How does a helical binder grip a surface of strands and loops where nonpolar side chains lie among lysines, arginines and glutamines? It has to cover the greasy patches while offering partners to the charged and polar groups beside them. That is the problem posed by this site on the UPF0235 protein GX455_09535 from Phycisphaerae. Every structure and every verdict on binding here comes from computation, with no experimental measurement behind it.

Target sequence: MIRSGSEQSDSPALLTVKVVPGSSRTQVAGKLGDMIKIKIAAPPEKGKANECLIDFLSETLGCRRHDIQLVRGQSQPVKQLQIAGLSLETIRQRLGLPNAD

Starting binder sequence: SGAAEEEARQVAGLLRSGRSLFAELEKHSGPRFERLKRKMRSAIRTFDEANRAKFAAGGKDPELVRLAQEAEPYFLAVRAEVFDAVEEDMEASQ

Modelled complex:
């Protein structure tokens, strides 16, 4: 009923992720700089890892799949995504990472 | 325009990730890492300068667009090389 919503910023957050496919579990595996390492429980085939990544982020961040766009790195291990409706600080917090300074 | 602004935001994000990775790279020592620092610094500078010139001219000058497009693959390749080298060194020290 009540919408607290992601009302402040219209610009989507830009997230940089290093994807490691072929893991037994999908999980955040840390960060290096502002790049977030995520292990993906999917075969190394690019389409499957990308879908799993988007599903994982949607579930973990509590946002819809269409709020997440893979904008660069479709076939590369390091990917750039846009996530609407959440700040980068909130994204890092929900991923269990320390906030950046 | 909206498309040009969005591209500029994406490019700025690529540069931010590159500079953030460079800061991690600076914590590492030895001849391998000094070479990577020079290479990464050069890649960031070339990519940044080409895109700044492109966007300052309105984003549509064909020569500036071409130069920015040529700088991007090298920047991305160097970033990937640096990421792997830093990660390997961090894992070896743990």
């Amino acid at each position: 009923m009540i919408r607290s919503g992601s009302e402040q910023s219209d610009s989507p957050a830009l997230l940089t992720v290093k994807v490691v496919p072929g893991s037994s579990r999908t999980q955040v595996a840390g960060k290096l700089g502002d790049m977030i390492k995520i292990k993906i429980a999917a075969p190394p085939e690019k389409g499957k890892a990308n879908e799993c990544l988007i599903d994982f982020l949607s579930e973990t961040l509590g946002c819809r799949r269409h709020d997440i766009q893979l904008v660069r790195g479709q076939s590369q291990p390091v990917k750039q995504l846009q996530i609407a409706g959440l700040s980068l600080e909130t994204i890092r917090q929900r991923l269990g990472l320390p906030n950046a300074d | 325009s909206g498309a040009a602004e969005e591209e500029a935001r994406q490019v700025a994000g690529l540069l931010r990730s590159g500079r953030s990775l460079f800061a991690e790279l600076e914590k590492h020592s030895g001849p391998r890492f000094e070479r990577l620092k020079r290479k990464m610094r050069s890649a960031i500078r070339t990519f940044d300068e080409a895109n700044r010139a492109k966007f300052a001219a309105g984003g549509k000058d064909p020569e500036l667009v071409r130069l920015a497009q040529e700088a991007e693959p090298y920047f991305l390749a160097v970033r990937a090389e640096v990421f792997d080298a830093v990660e390997e060194d961090m894992e070896a020290s743990q």

The 94-residue minibinder meets the target with helices 1 and 3. Each variant is compared with the parent, meaning the best design so far, and mutations always refer to the binder.

What does Q10Y, in helix 1, do?

Result: Predicted affinity is far lower. The parent's Q10 rests against target V71, and its backbone hydrogen-bonds to target Q80. With tyrosine, the binder cannot be placed reliably. A rigid ring may be too bulky for the space that a flexible glutamine occupies.

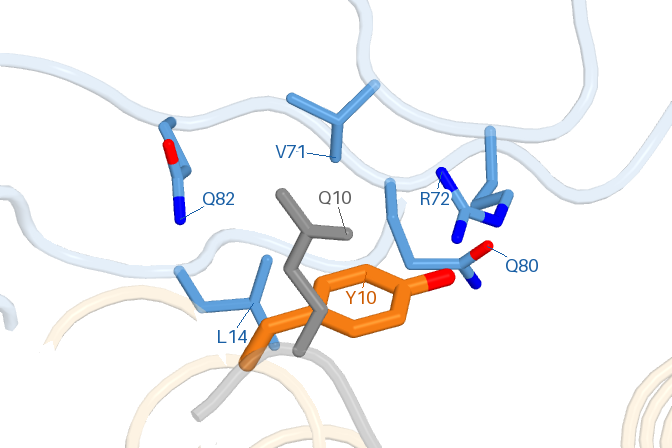
Q10Y is shown near target L14, V71, R72, Q80 and Q82, with the old side chain gray, the new one orange and target residues blue. In every panel, a dashed line is a polar contact in that particular model; the text goes by what most predictions agree on, which may be fewer bonds.

How does A80D, in helix 3, fare?

Result: Predicted affinity rises, and this variant becomes the parent. Alanine has no lasting contact, whereas aspartate reaches target V78. In helix 1, Q10 gains a hydrogen bond to target R72 and S17 gains one to target T16, while L21 leaves target M35. An acid touching a valine explains little, so the benefit may come from a subtle reseating of the binder.

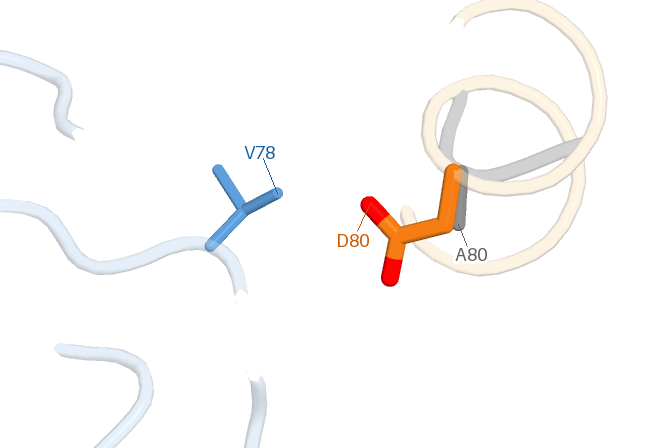
A80D is shown with target V78.

What happens with E87Q, in helix 3?

Result: The calculation disfavors it. Binder E87 lies along target K37 and forms a salt bridge with it, while glutamine only grazes target K37 and L32. The two side chains are nearly the same shape, which points to the negative charge as the useful feature.

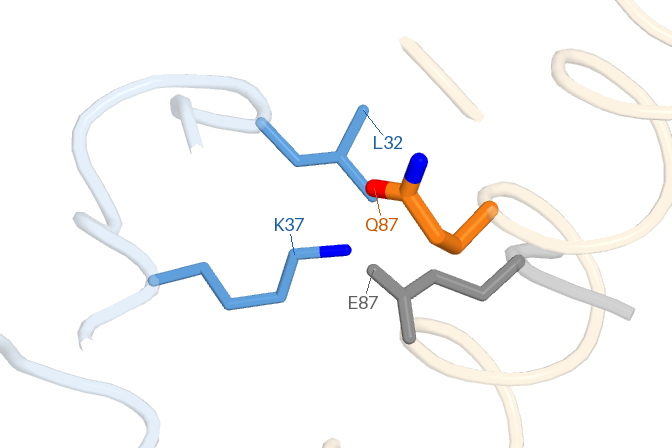
E87Q is shown with target L32 and K37.

What about E24K/E72D/E87K, spanning helices 1 and 3?

Result: Predicted affinity falls sharply, and no dependable binding arrangement emerges. In the parent, E24 touches target L32, E72 pairs with target R72, and E87 pairs with target K37. A lysine at binder position 87 would face a like charge, a plausible cause, though its effect cannot be separated from the others.

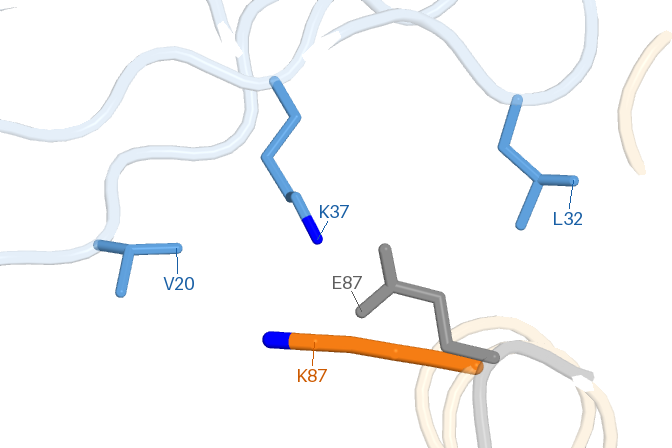
E87K is shown near target V20, L32 and K37, with the variant laid onto the parent's pose.

How does E7T/E72D/L76E, across the same helices, compare?

Result: Predicted affinity is lower. Binder D72 keeps the salt bridge to target R72 but loses glutamate's snug fit against it. Position 76, which skimmed target Q76 as a leucine, now pairs with that arginine too. T7 gives up a faint contact with the arginine, and binder Q10 trades its hydrogen bond there for contact with target Q80. An extra salt bridge evidently need not make up for lost packing and hydrogen bonding.

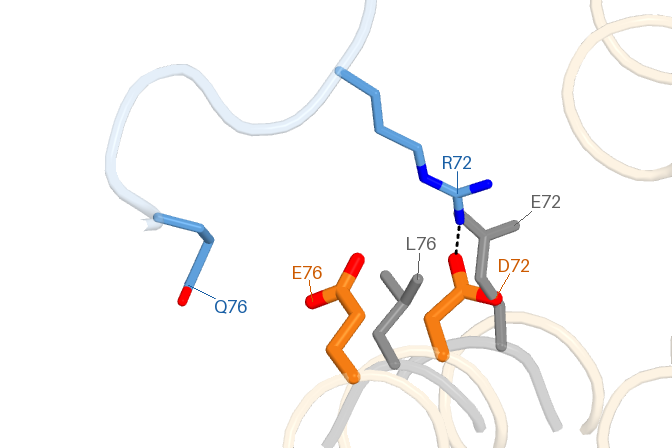
E72D and L76E are shown with target R72 and Q76.

What does S20K, in helix 1, change?

Result: Predicted affinity is essentially unchanged, and the parent stays. Serine touches target G33 and D34 and hydrogen-bonds to the latter's backbone. Lysine still touches target D34 but forms no salt bridge, and it brings its charge near target R92. Binder S17 also loses hold of target T16. The contacts do not explain why these losses cost so little.

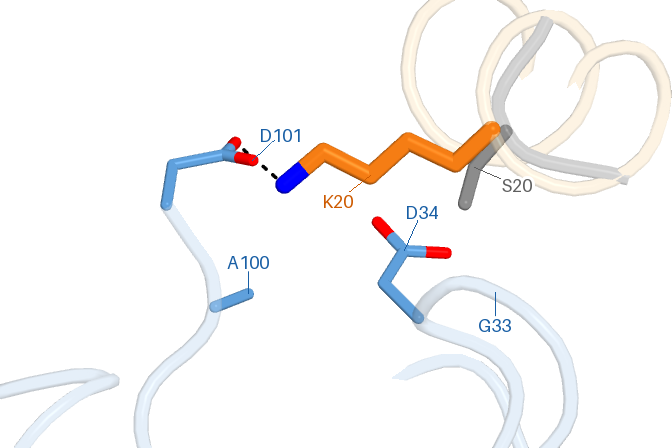
S20K is shown with target G33, D34, A100 and D101.

What follows from R16H/S20K/D84M, in helices 1 and 3?

Result: This combination is disfavored by the calculation. Binder position 16 makes only glancing contact before and after, and K20 again leans on target D34. Methionine cannot keep the salt bridge from binder D84 to target K18, although binder M90 gains contact with target L32. Since S20K alone is neutral, the lost bridge is the leading suspect, but R16H may contribute.

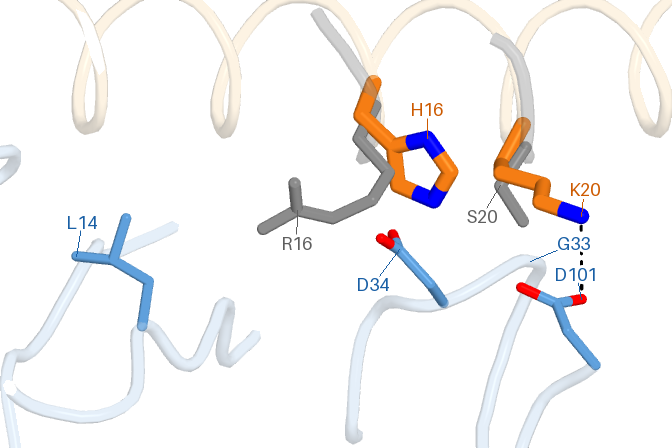
S20K and R16H are shown with target L14, G33, D34 and D101.

Where does V11D/S17K/V86L, also in both helices, lead?

Result: Predicted affinity drops steeply, leaving the binding geometry uncertain. The parent's V11 brushes target R72, S17 hydrogen-bonds to target T16, and V86 sits against target L32. Larger side chains at binder positions 17 and 86 could crowd those contacts, but no single mutation can be blamed.

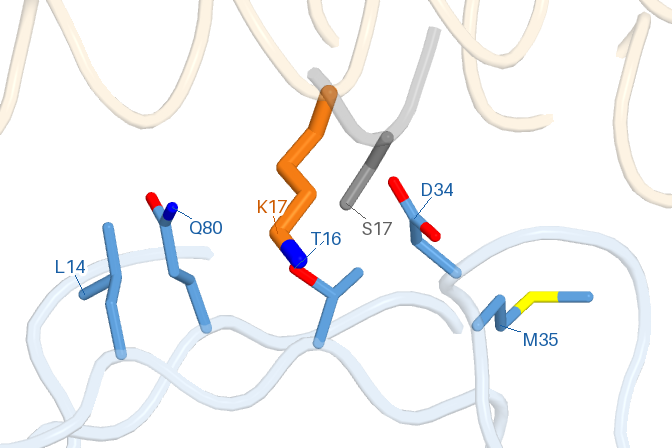
S17K is shown with target L14, T16, D34, M35 and Q80.

What is the effect of Q10D, in helix 1?

Result: The calculation strongly disfavors it and finds no trustworthy placement. Binder Q10 touches target V71 and, in this parent, hydrogen-bonds to target R72. An acid might seem a natural partner for arginine, but aspartate is shorter and may strand its charge beside the valine. With tyrosine also disfavored, this position appears selective for both shape and chemistry.

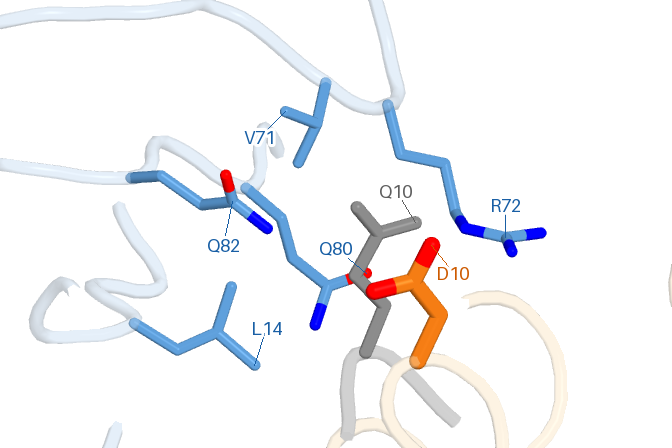
Q10D is shown with target L14, V71, R72, Q80 and Q82.

How does R16F/E72R/V86R, in helices 1 and 3, come out?

Result: Predicted affinity is much lower, and the model of the complex is unreliable. The parent's R16 only skims target L14 and D34, so the other mutations look more consequential. E72R replaces the partner of target R72 with a like charge, and V86R puts a charge against nonpolar target L32. Either could account for the loss.

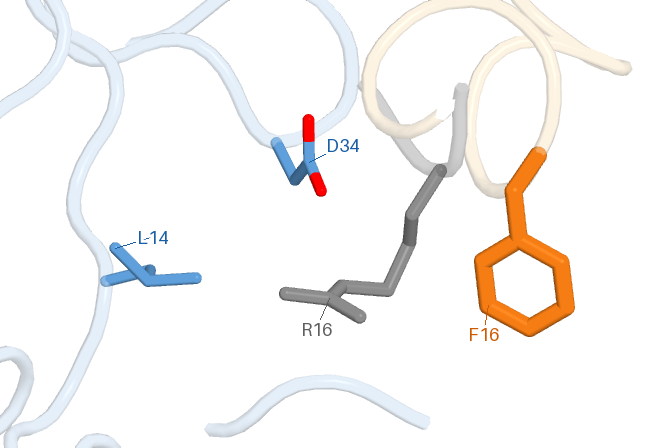
R16F is shown near target L14 and D34, with the variant laid onto the parent's pose.

What about E7V/L14V/S20N, all in helix 1?

Result: Predicted affinity falls a long way. Binder L14 nestles against target R72 and Q80, which the shorter valine hardly reaches. V7 loses a faint contact with target R72, and N20 touches target D34 without serine's backbone hydrogen bond. Binder S17 loses its bond to target T16, while L21 regains target M35. S20K sheds both of those hydrogen bonds without a penalty, so the shortened leucine is the likelier cause, though it is not tested alone.

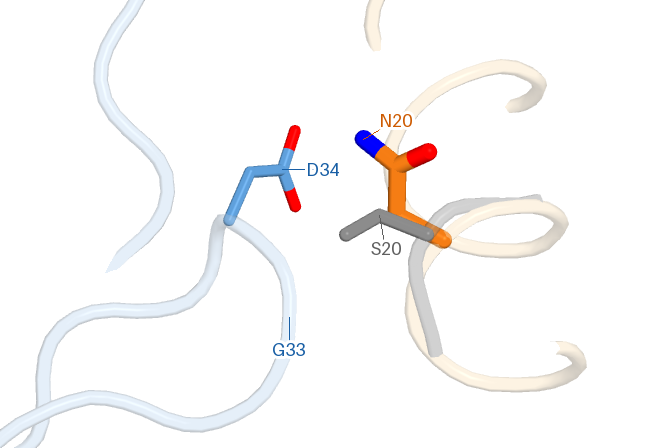
S20N is shown with target G33 and D34.

What does L14S/S17A/E72K, across both helices, produce?

Result: Predicted affinity is far lower, with no well-defined binding mode. In the parent, L14 and E72 both contact target R72, one with nonpolar bulk and the other with opposite charge. This variant removes both features, along with the hydroxyl that binder S17 offers target T16. Their separate costs are unknown.

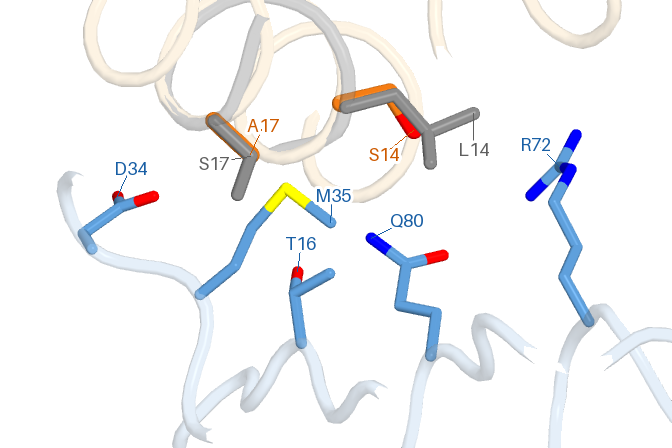
S17A and L14S are shown near target T16, D34, M35, R72 and Q80, with the variant laid onto the parent's pose.

How does E6R, near the start of helix 1, perform?

Result: Predicted affinity falls. Binder E6 hydrogen-bonds to target Q82, whereas arginine finds no lasting partner. The lost bond may matter, as may adding positive charge opposite a site already rich in basic residues.

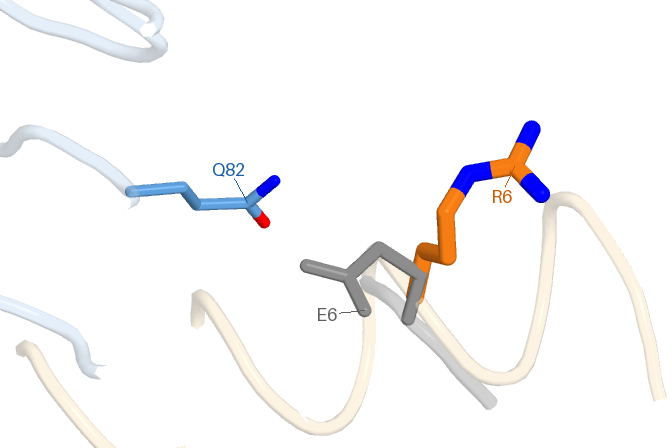
E6R is shown with target Q82.

What happens with R9M/L14Q/E24N, along helix 1?

Result: The calculation disfavors it heavily and cannot settle on a bound position. The parent's R9 lies against target S11 and L14 and hydrogen-bonds to the backbone of target P12, a bond that methionine's side chain cannot make. Binder L14, beside target R72 and Q80, turns polar, and E24, beside target L32, is shortened. Any of these could contribute.

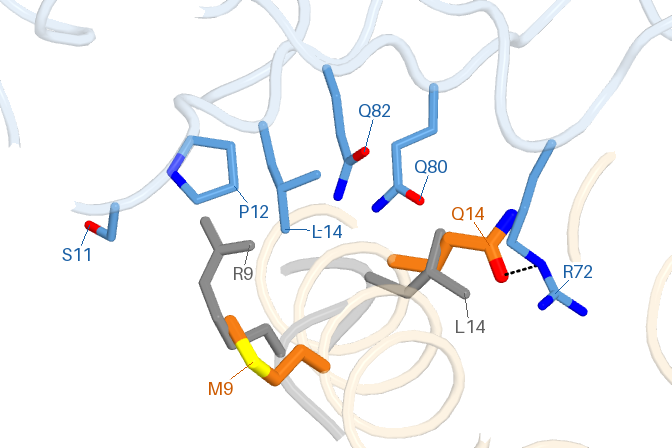
R9M and L14Q are shown with target S11, P12, L14, R72, Q80 and Q82.

What about S20R/G59M/M90I, in helix 1, a loop and helix 3, respectively?

Result: Predicted affinity rises sharply, making this the new parent. Binder R20 replaces serine's backbone hydrogen bond with a salt bridge to target D34, which lysine does not achieve, despite lying near the like charge of target R92. Binder position 59 stays off the interface, and I90 grazes target L32 as methionine did.

Elsewhere, binder L21 regains target M35, L76 reaches target V78, and the backbone of P73 hydrogen-bonds to target Q76, while E6 loses its bond to target Q82. The new salt bridge is an appealing explanation, but the gain belongs to the three mutations together.

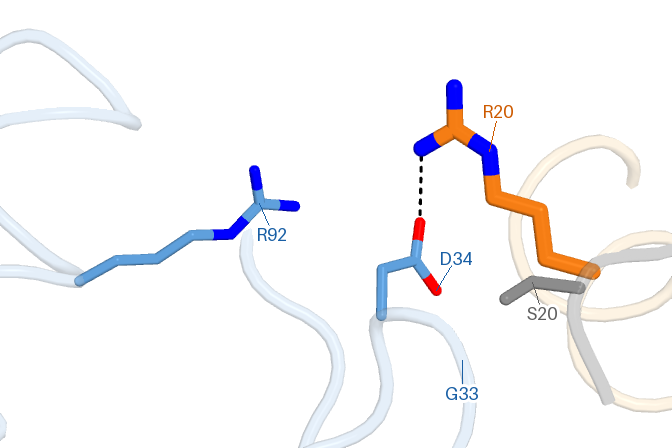
S20R is shown with target G33, D34 and R92.

How does P73A/L76M/F83I, all in helix 3, compare?

Result: Predicted affinity is much lower, and the binder shifts on the target. The parent's F83 spreads over target K18, K31, L32, M35 and K37, whereas isoleucine reaches only target M35 and V78. A73 loses the backbone bond to target Q76, and M76 moves from target Q76 and V78 to target R72. Binder R9 loses its hydrogen bonds, though E87 gains a salt bridge to target K18. Removing the broad aromatic ring may unseat the interface, but the accompanying mutations leave that unproven.

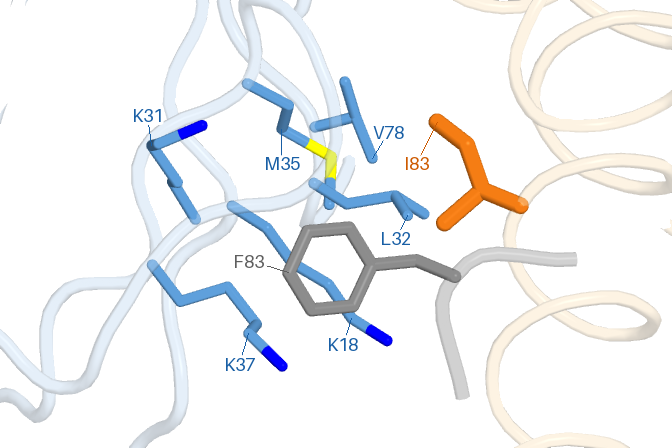
F83I is shown with target K18, K31, L32, M35, K37 and V78.

What does Q10L, in helix 1, do?

Result: Predicted affinity is lower. Leucine keeps the contact with target V71 and the backbone bond to target Q80, and it also touches target L14. It cannot make the hydrogen bonds that glutamine forms with target R72 and Q82 in this parent, and binder E6 regaining target Q82 does not make up the difference. Leucine seems to fit better than tyrosine or aspartate, but lacks glutamine's polar tip.

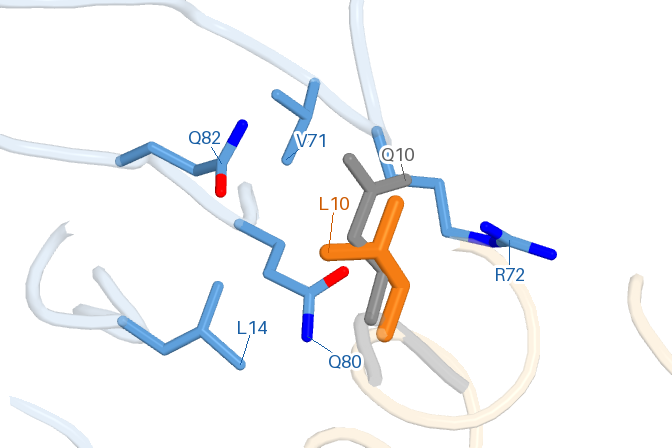
Q10L is shown with target L14, V71, R72, Q80 and Q82.

The best design overall carries S20R/G59M/A80D/M90I, and its predicted affinity is far higher than that of the starting binder. Its interface is modelled with confidence, and here binder D80 joins D84 in a salt bridge to target K18.

Final binder sequence: SGAAEEEARQVAGLLRSGRRLFAELEKHSGPRFERLKRKMRSAIRTFDEANRAKFAAGMKDPELVRLAQEAEPYFLAVRDEVFDAVEEDIEASQ

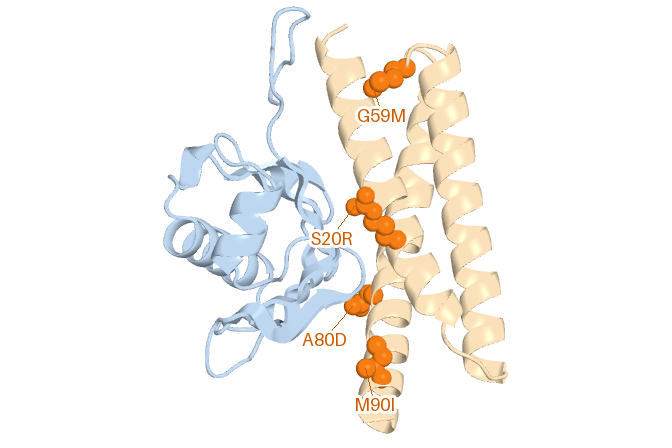
The final complex is shown with the target pale blue, the binder pale orange and the side chains that differ from the start as orange spheres.

What, then, does this target want? On binder helix 1, the predictions favor glutamine at 10, which combines packing with hydrogen bonds, and arginine at 9 against the loop around target P12. They also favor leucine at 14 against target R72 and Q80, a small serine at 17 by target T16, and arginine at 20 facing target D34.

On helix 3, they favor acids opposite the target's bases: glutamate at 72 for target R72, aspartates at 80 and 84 for target K18, and glutamate at 87 for target K37. Binder F83, supported by L21 and V86, covers the nonpolar patch at target L32 and M35.

The evidence is firmest for binder positions 10, 80 and 87, each tested by a lone mutation. The other preferences rest mostly on combined mutations and modelled contacts. The calculations argue against neutralizing or reversing the acids, putting arginine at binder position 6, shrinking L14 or F83, and replacing Q10 with a bulky, acidic or purely nonpolar side chain.